# Questions at the face of a YecA family protein

The target is a YecA family protein from Streptosporangiales, and the stretch used here may be one domain of a longer protein. The binder is a minibinder of 76 residues. A model predicted every structure and every binding outcome described here; none was measured at the bench.

Target sequence: MEANADSFLELIHQFEDFTDAVSPEQAHAELDETTLQLFWMQWPQMSAWAGSLWRLLSEELSGPSSPHIDPELDEVGESG

Starting binder sequence: PMFKALRILLIKFGISARKFFKKDPKRYRMRRPDAYRRMKRSLGGEEEEEELSDADFVRVIDAVAARFINMANLLN

Co-folded model of the target and the binder:
Amino acid sequence: MEANADSFLELIHQFEDFTDAVSPEQAHAELDETTLQLFWMQWPQMSAWAGSLWRLLSEELSGPSSPHIDPELDEVGESG
Amino acid sequence: PMFKALRILLIKFGISARKFFKKDPKRYRMRRPDAYRRMKRSLGGEEEEEELSDADFVRVIDAVAARFINMANLLN
Repeated sequence: MEANADSFLELIHQFEDFTDAVSPEQAHAELDETTLQLFWMQWPQMSAWAGSLWRLLSEELSGPSSPHIDPELDEVGESG
Repeated sequence: PMFKALRILLIKFGISARKFFKKDPKRYRMRRPDAYRRMKRSLGGEEEEEELSDADFVRVIDAVAARFINMANLLN
């Protein structure tokens, strides 16, 4: 499998799809409480890392694509 | 089934990041040093490392990729 910018864009779309599809009932049905707590503690950071990897690639994409990174990654973490 | 699919996605991210960014690390660390520095910072140590080297970039990519894979293992 060859990794490229289009593959990362697809992976970011899949993160968005997961966020839209997940429900508390589904999560509790699939995971025990301890695992679920650890997941939600780390998930915002995982999303931020996906956005950073996307940003490393943004100059590679030909054409006018704008990454649609989840808004909760937005700005406020600019602690410099 | 939802979290099983996410596990696969996380592994794909980790593998793809390692294969893609390690091929030409200078290109990517020079293109977006803000994104590189942000990832480095989040990995648990704000050090003002002024050395932006290919080897350091590779270590940062490896660490981030490992975090995706570690999450996939948690969900396993």

The site on the target is mostly helical and mostly greasy. Phe8, Phe15, Phe18, Phe39, Trp43, Trp49, Leu53, Leu56 and Leu57 supply much of its surface, with charged residues such as Glu30, Arg55 and Glu59 among them. The binder meets it with four helices, and its helix 1 has the most contacts. Each mutant below is compared with the current lead, which at first is the starting design.

## Helix 1 along the target's phenylalanines

What happens when F20L/G45L trims an aromatic side chain in helix 1 and puts leucine in a loop?

The F20L/G45L mutant ranks better and becomes the current lead. Phe20 packs on the target's Ala3, Asn4 and Leu57; Leu20 keeps Asn4 and Leu57 and adds Phe8. Residue 45 has no steady contact with the target before or after. The smaller side chain may suit the spot beside Phe8, but the two substitutions arrive together, so neither can claim the gain.

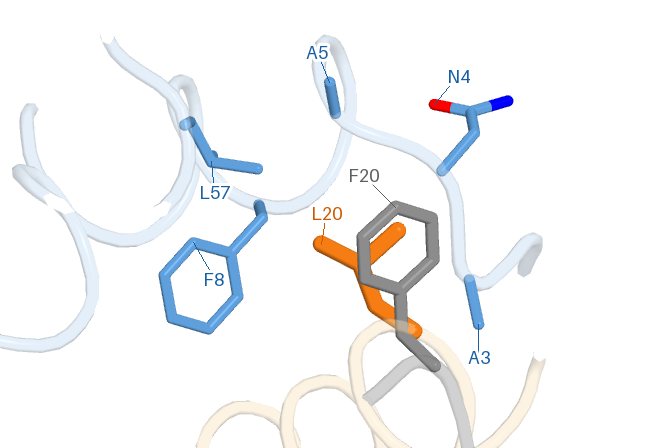
F20L in close-up, with the old side chain gray, the new one orange, and the target's Ala3, Asn4, Ala5, Phe8 and Leu57 blue. The close-ups each come from a single predicted structure, whose polar contacts are dashed; the text goes by what most predictions agree on, which may be fewer bonds.

Can helix 1 accept L9N/F13A while V64F enlarges a side chain in helix 4?

Computed binding goes down sharply for L9N/F13A/V64F, and the lead stays. In the lead, Leu9 packs on the target's Leu11, Gln14 and Phe15, while Phe13 reaches Phe8, Leu11, Ile12, Phe15, Ala50 and Leu53. Val64 rests on Trp49. The mutant has no reliable predicted placement, so its new contacts cannot be read. A likely factor is the loss of greasy surface at 9 and 13, though the three effects are not separated.

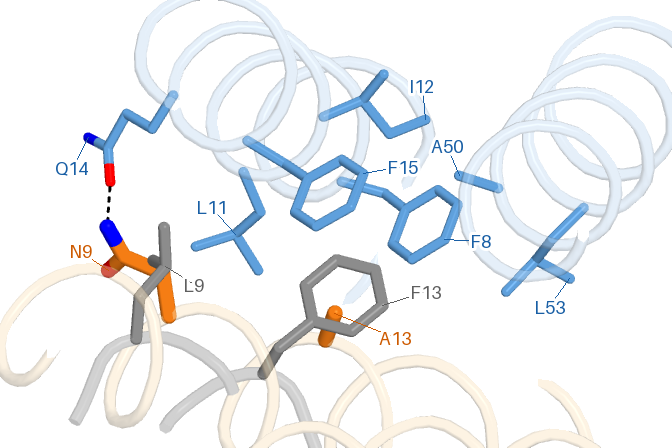
F13A and L9N beside the target's Phe8, Leu11, Ile12, Gln14, Phe15, Ala50 and Leu53.

## The start of helix 1 and its neighbors

Does F3L/Y28H/L43M, one substitution in each of the first three helices, suit the target?

It is computed to be strongly unfavorable, and the lead is unchanged. Phe3 packs on the target's Phe18, Val22, Ala27, Glu30, Leu31 and Phe39, and its backbone hydrogen-bonds to Glu30. Tyr28 covers Leu56 and Leu57, and Leu43 sits on Trp49. No trustworthy pose emerges for the mutant. Leucine offers less surface than phenylalanine at 3, which may contribute, but histidine and methionine change at the same time.

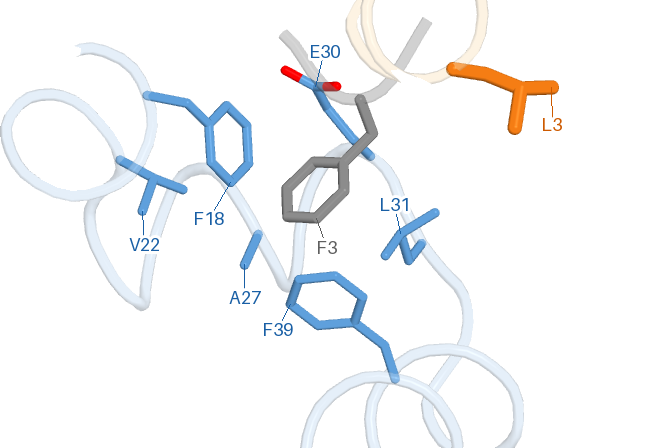
F3L laid onto the earlier design's pose, near the target's Phe18, Val22, Ala27, Glu30, Leu31 and Phe39.

What if L6K brings a charge into helix 1, alongside F21L in the same helix and A35S in helix 3?

The L6K/F21L/A35S mutant ranks far worse and is set aside. Leu6 packs on the target's Phe15, Phe18, Phe39 and Trp43, whereas Lys6 keeps only Phe18. Phe21 touches Phe8, Leu53, Leu56 and Leu57; Leu21 keeps only Leu57. Ala35 gives up its packing on Leu56 for a faint touch of Ser52 and Arg55 by Ser35. A charged side chain among aromatic residues is a plausible cost, but the blame may be shared.

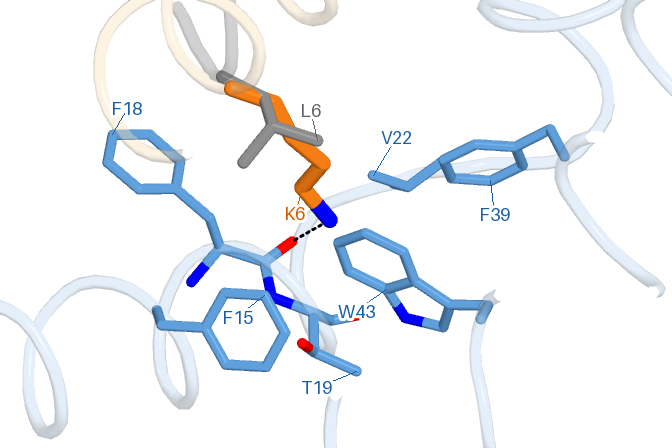
L6K beside the target's Phe15, Phe18, Thr19, Val22, Phe39 and Trp43.

Could methionine stand in at two places, as F3M/L6M, with L20R further along the helix?

This combination is predicted to weaken binding greatly, so the lead carries on. Phe3 and Leu6 together cover the target's Phe18 and Phe39, and Leu20 packs on Asn4, Phe8 and Leu57. The model finds no dependable placement for the mutant. Arginine's charge is probably a poor match for the greasy surroundings of position 20, though the methionines cannot be cleared.

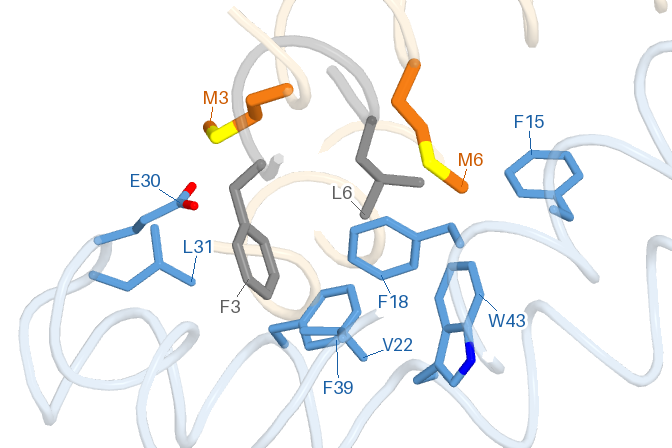
F3M and L6M laid onto the earlier design's pose, near the target's Phe15, Phe18, Val22, Glu30, Leu31, Phe39 and Trp43.

How does helix 1 take L6P/K12R/L20F, which includes a proline and brings phenylalanine back at 20?

It ranks worse, and the lead holds. Pro6 retains only the target's Phe18 from Leu6's four partners. Arg12 lacks the steady packing Lys12 has on Leu11, and Phe20 keeps Leu57 but not Asn4 or Phe8. Nearby, Met2 loses Phe18 and Ala21, while Phe3 gains Leu36. Proline fits poorly inside a helix, which may explain part of the drop.

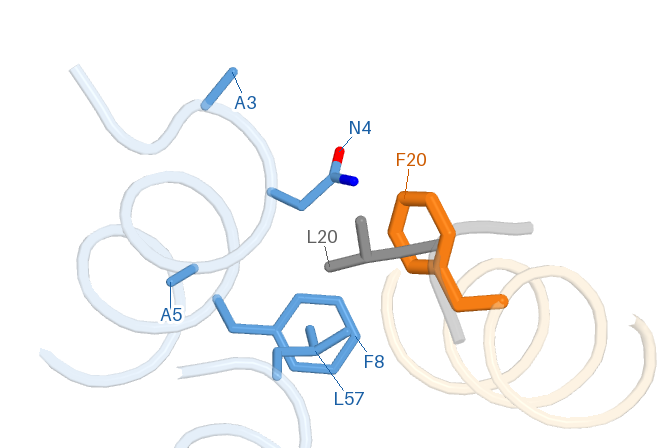
L20F beside the target's Ala3, Asn4, Ala5, Phe8 and Leu57.

## The loop before helix 3, and the charged positions

Is Arg32, in the loop before helix 3, needed when R32G is paired with A35V?

The R32G/A35V mutant comes out level with the lead, which is kept. Arg32's side chain hydrogen-bonds to the target's Ser58 and to the backbone of Arg55, and packs on Arg55 and Leu56, despite the like charge of Arg55 nearby. Gly32 only grazes Leu56. Val35 keeps Ala35's packing on Leu56 and adds Ser52. That extra greasy contact may offset what the glycine gives up.

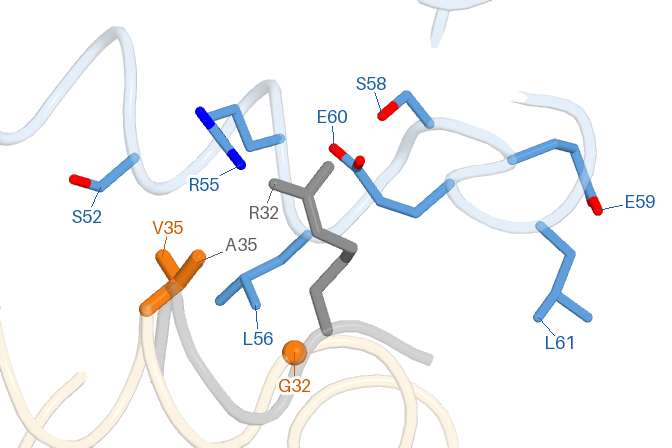
R32G and A35V near the target's Ser52, Arg55, Leu56, Ser58, Glu59, Glu60 and Leu61.

Does it matter which positive residue helix 1 carries, as K4R/K12R asks?

Hardly: the mutant is predicted to bind about as well as the lead, which remains in place. Residue 4 lightly touches the target's Glu30 as lysine or arginine, and residue 12 packs on Leu11 either way. Both substitutions preserve the positive charge, which fits the flat result.

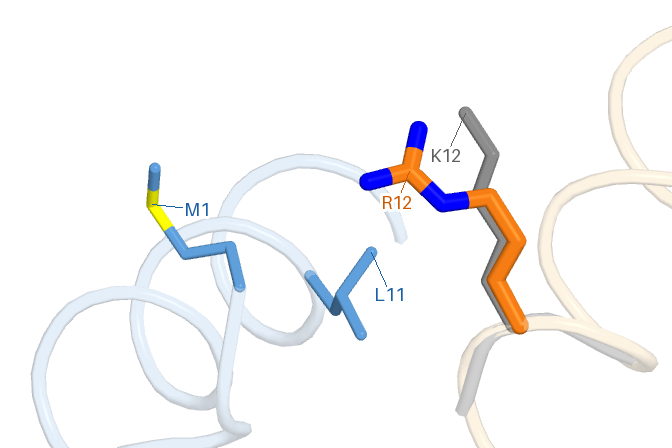
K12R beside the target's Met1 and Leu11.

What follows from A17P/Y28I/R32E, with proline in helix 1, isoleucine in helix 2 and a reversed charge in the loop?

The mutant is expected to hurt binding badly, and it is not adopted. Ala17 packs on the target's Phe8, Tyr28 on Leu56 and Leu57, and Arg32 makes the contacts described above. With no reliable pose for the mutant, their replacements cannot be traced. Proline's disruption of a helix is one reasonable suspect among three substitutions.

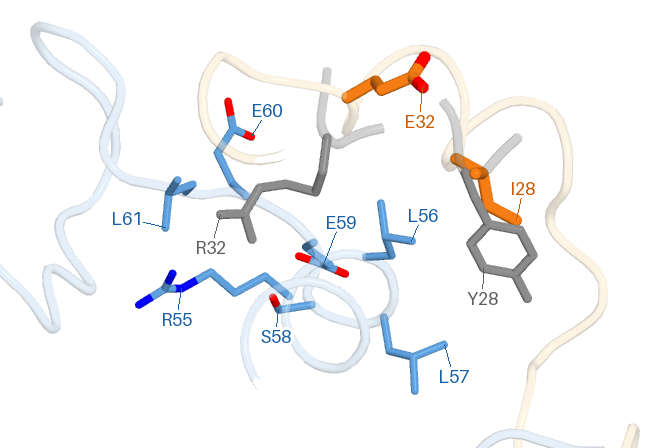
R32E and Y28I laid onto the earlier design's pose, near the target's Arg55, Leu56, Leu57, Ser58, Glu59, Glu60 and Leu61.

## Helix 1 and helix 4 together

Will branched side chains do at the start of helix 1, as M2I/L6I, with V64F in helix 4?

Computed binding falls steeply, and the lead is retained. Ile2 keeps every contact of Met2: the target's Phe18, Ala21, Val22 and Gln26, plus the backbone hydrogen bond to Glu30. Phe64 still packs on Trp49. Ile6, however, holds Phe18 and Phe39 but loses Phe15 and Trp43. The loss at 6 may matter, yet the contacts look too similar overall to explain so large a drop.

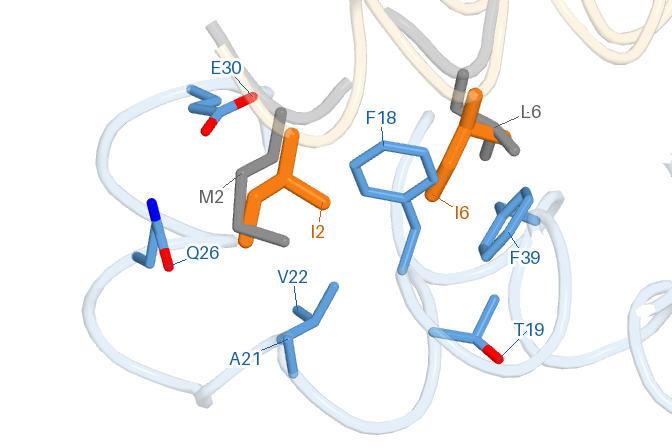
M2I and L6I near the target's Phe18, Thr19, Ala21, Val22, Gln26, Glu30 and Phe39.

What does K12R/V58L/N76Q do, with one substitution in helix 1, one in helix 4 and one at the tail?

This mutant ranks better and becomes the current lead. Arg12 packs on the target's Leu11 just as Lys12 does, while residues 58 and 76 have no steady contact before or after. Elsewhere, Phe3 gains Leu36, Leu10 gains Trp43 and Ser16 gains Phe8, but Phe68 loses Trp49 and Leu75 loses Leu31. These mixed shifts give no clear reason for the gain, and no single substitution can be credited.

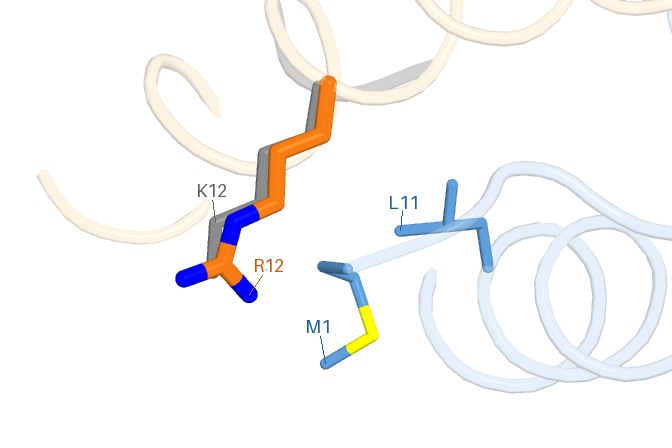
K12R beside the target's Met1 and Leu11.

How do R31L in helix 2 and L74M in helix 4 fare together?

They are computed to be unfavorable, and the lead stays. Arg31 forms a salt bridge with the target's Glu59, and its side chain hydrogen-bonds to the backbone of Leu56 and Leu57. Leu31 merely brushes Leu56 and Glu59. Met74 keeps Thr35 and Leu38 and even adds Phe39. Leucine cannot form a salt bridge, so the change at 31 is a likely contributor, though L74M is not cleared.

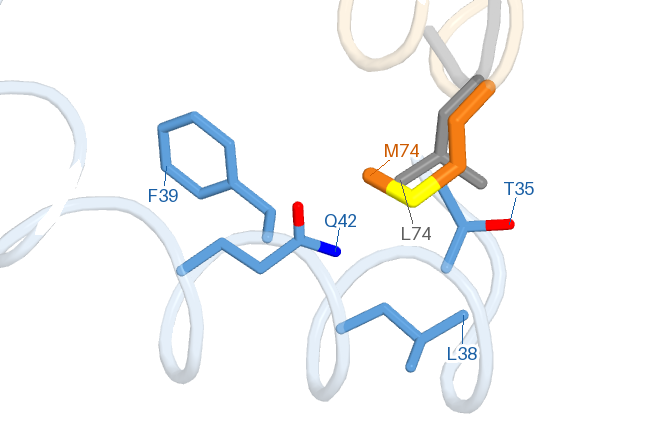
L74M beside the target's Thr35, Leu38, Phe39 and Gln42.

Can small polar side chains open helix 1, as in M2T/F3S?

The M2T/F3S mutant ranks far worse, leaving the lead as it was. Both backbone hydrogen bonds to the target's Glu30 survive, and Ser3 gains another hydrogen bond to that residue. But Thr2 loses Ala21 and Gln26, and Ser3 packs only on Leu31, where Phe3 also covers Phe18, Val22, Ala27, Leu36 and Phe39. The added hydrogen bond probably does not repay the lost greasy packing.

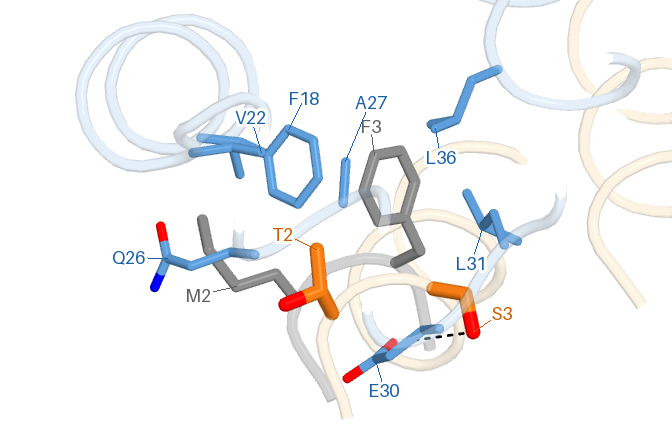
F3S and M2T near the target's Phe18, Val22, Gln26, Ala27, Glu30, Leu31 and Leu36.

## Where the helices meet the target's leucines and Trp49

What becomes of F21L in helix 1 when L75S alters the end of helix 4?

F21L/L75S is predicted to weaken binding greatly, and the lead is kept. Phe21 packs on the target's Leu53, Leu56 and Leu57, and Leu75 on Phe39. The mutant yields no pose worth reading. Both substitutions reduce greasy surface, which may be the common thread, but their shares are unknown.

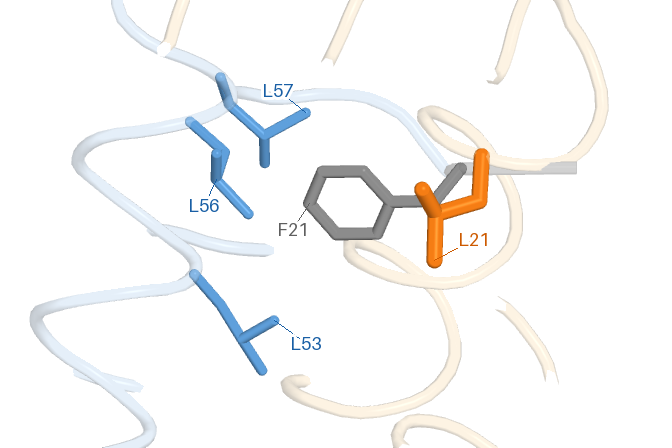
F21L laid onto the earlier design's pose, near the target's Leu53, Leu56 and Leu57.

Does M2L/R32D, a mild swap in helix 1 plus a negative charge in the loop, agree with the site?

No: computed binding goes down by a wide margin, and the lead is unchanged. Leu2 reproduces all of Met2's contacts, including the backbone hydrogen bond to the target's Glu30. Asp32 only skims Arg55 and Leu56, where Arg32 packs on both. A negative charge near Arg55 might look attractive, yet no salt bridge appears. The contacts leave the size of the drop unexplained.

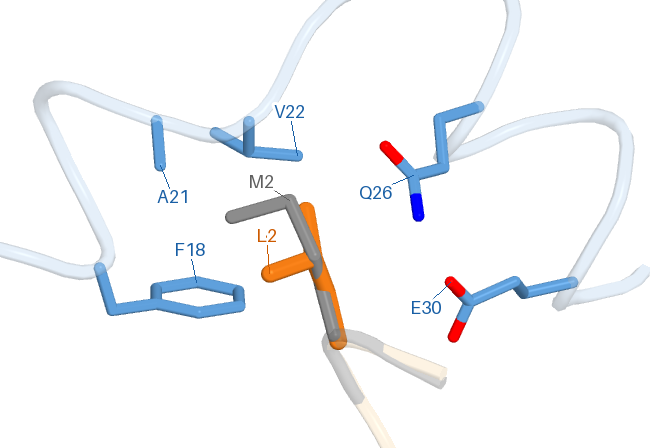
M2L beside the target's Phe18, Ala21, Val22, Gln26 and Glu30.

How does the interface respond to A17W/L20K in helix 1 with F68L in helix 4?

The mutant is expected to hurt binding severely, so the lead stands. Ala17 packs on the target's Phe8, Leu20 on Ala3, Asn4, Phe8 and Leu57, and Phe68 on Phe15 and Met46. Where the new side chains go is unclear, as the predicted pose is not reliable. Tryptophan is far bulkier than alanine and may crowd position 17, but lysine and the smaller leucine could also contribute.

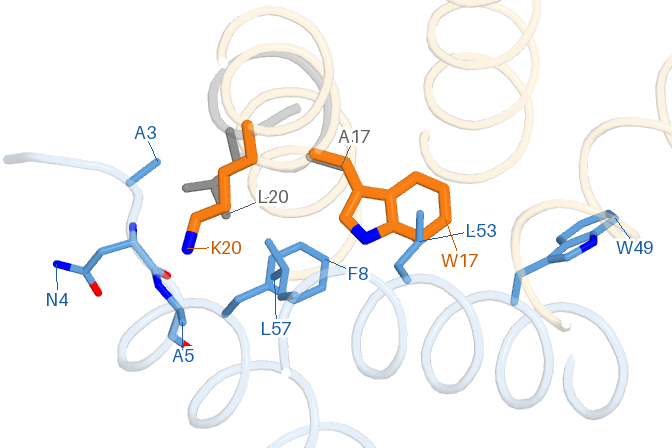
L20K and A17W laid onto the earlier design's pose, near the target's Ala3, Asn4, Ala5, Phe8, Trp49, Leu53 and Leu57.

Do positions with little or no target contact matter, as Y36F/L45G/L52D tests?

Together they seem to: this mutant ranks far worse and is not carried forward. Residue 36 lightly touches the target's Leu56 as tyrosine or phenylalanine, and residues 45 and 52 have no steady contact in either form. Elsewhere, Phe3 loses Leu36 and Leu10 loses Trp43, while Phe68 gains Trp49. The direct contacts do not account for the result; an effect on the binder's own fold is possible but not shown.

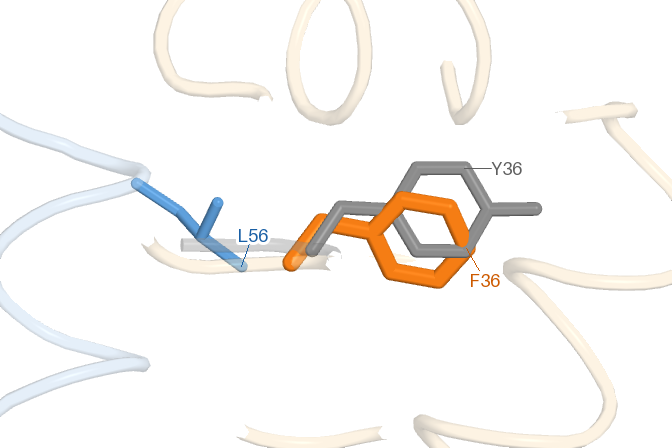
Y36F beside the target's Leu56.

Would F57W/L74V, a larger aromatic and a shorter aliphatic in helix 4, serve as well?

It is computed to be highly unfavorable, and the lead remains. Phe57 packs on the target's Leu56, which Trp57 barely meets. Leu74 packs on Thr35 and Leu38, and Val74 only grazes them. Arg27 gains a salt bridge with Glu60, but Met2, Ser16 and Tyr28 each lose a contact. Valine's shorter reach may explain the weaker touch at 74; the two substitutions are not separated.

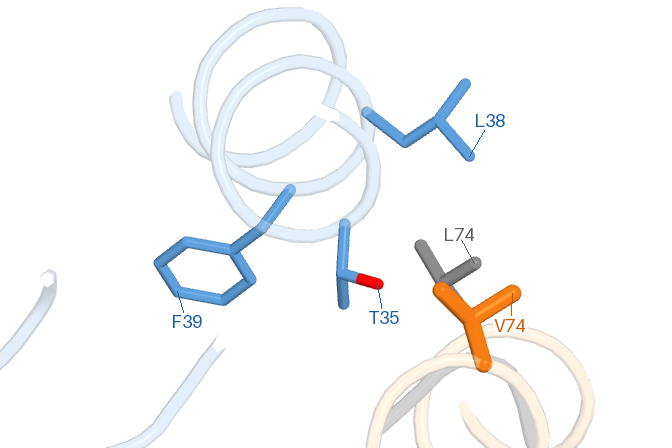
L74V beside the target's Thr35, Leu38 and Phe39.

And P1A/L20N, at the very start of the chain and midway along helix 1?

Computed binding drops heavily, and the current lead is kept. Pro1 has only a faint touch on the target's Glu30, whereas Leu20 packs on Ala3, Asn4, Phe8 and Leu57. The mutant has no dependable pose. Polar asparagine is probably a poor replacement for leucine beside Phe8 and Leu57, though P1A is not ruled out.

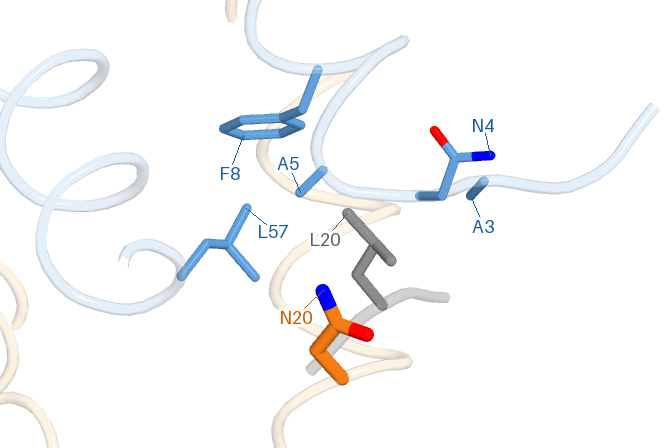
L20N laid onto the earlier design's pose, near the target's Ala3, Asn4, Ala5, Phe8 and Leu57.

## The best design as a whole

Which design ends up in front? It is the K12R/V58L/N76Q mutant, which also carries F20L/G45L, and it ranks far better than the starting design by prediction.

Final binder sequence: PMFKALRILLIRFGISARKLFKKDPKRYRMRRPDAYRRMKRSLGLEEEEEELSDADFLRVIDAVAARFINMANLLQ

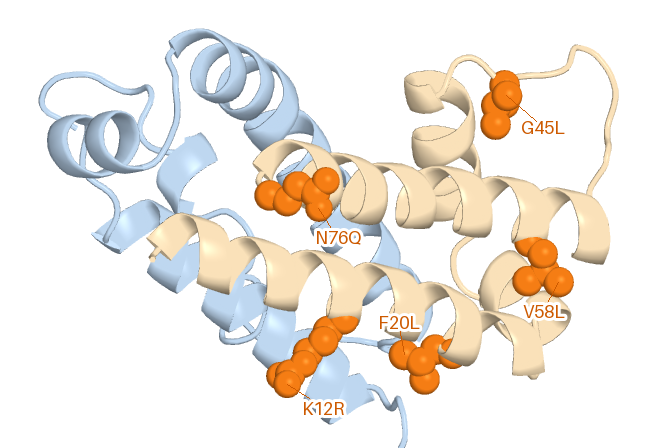
The whole final complex, with the target pale blue, the binder pale orange, and the side chains that differ from the start shown as orange spheres.

## What this target wants from a binder

What do the predictions favor? Above all, a greasy helix 1. Phe3, Leu6, Leu9, Phe13, Leu20 and Phe21 cover the target's aromatic and leucine-rich surface. Every mutant that changes position 3, 6 or 21 ranks worse or far worse, even with another greasy residue there, though always in company. At 20, leucine is favored: arginine, lysine and asparagine all appear in far worse mutants, and the return to phenylalanine in a worse one. Position 17 seems to want a small residue, since proline and tryptophan both accompany large drops.

Around this core, Tyr28, Leu43, Phe57, Phe68, Leu74 and Leu75 add greasy or aromatic contacts worth keeping, with less certainty about each alone. Arg31 suits the target's Glu59. Position 12 tolerates lysine or arginine. At 32, glycine is tolerated alongside A35V, while both acidic choices occur in far worse mutants, so a negative charge there is best avoided.

Finally, matching contacts do not guarantee a matching prediction. Isoleucine and leucine at position 2 keep methionine's contacts yet sit in far worse mutants, and residues away from the target can accompany large changes. The predictions favor keeping the greasy core intact, avoiding charge and proline within it, and testing substitutions singly before trusting any one explanation.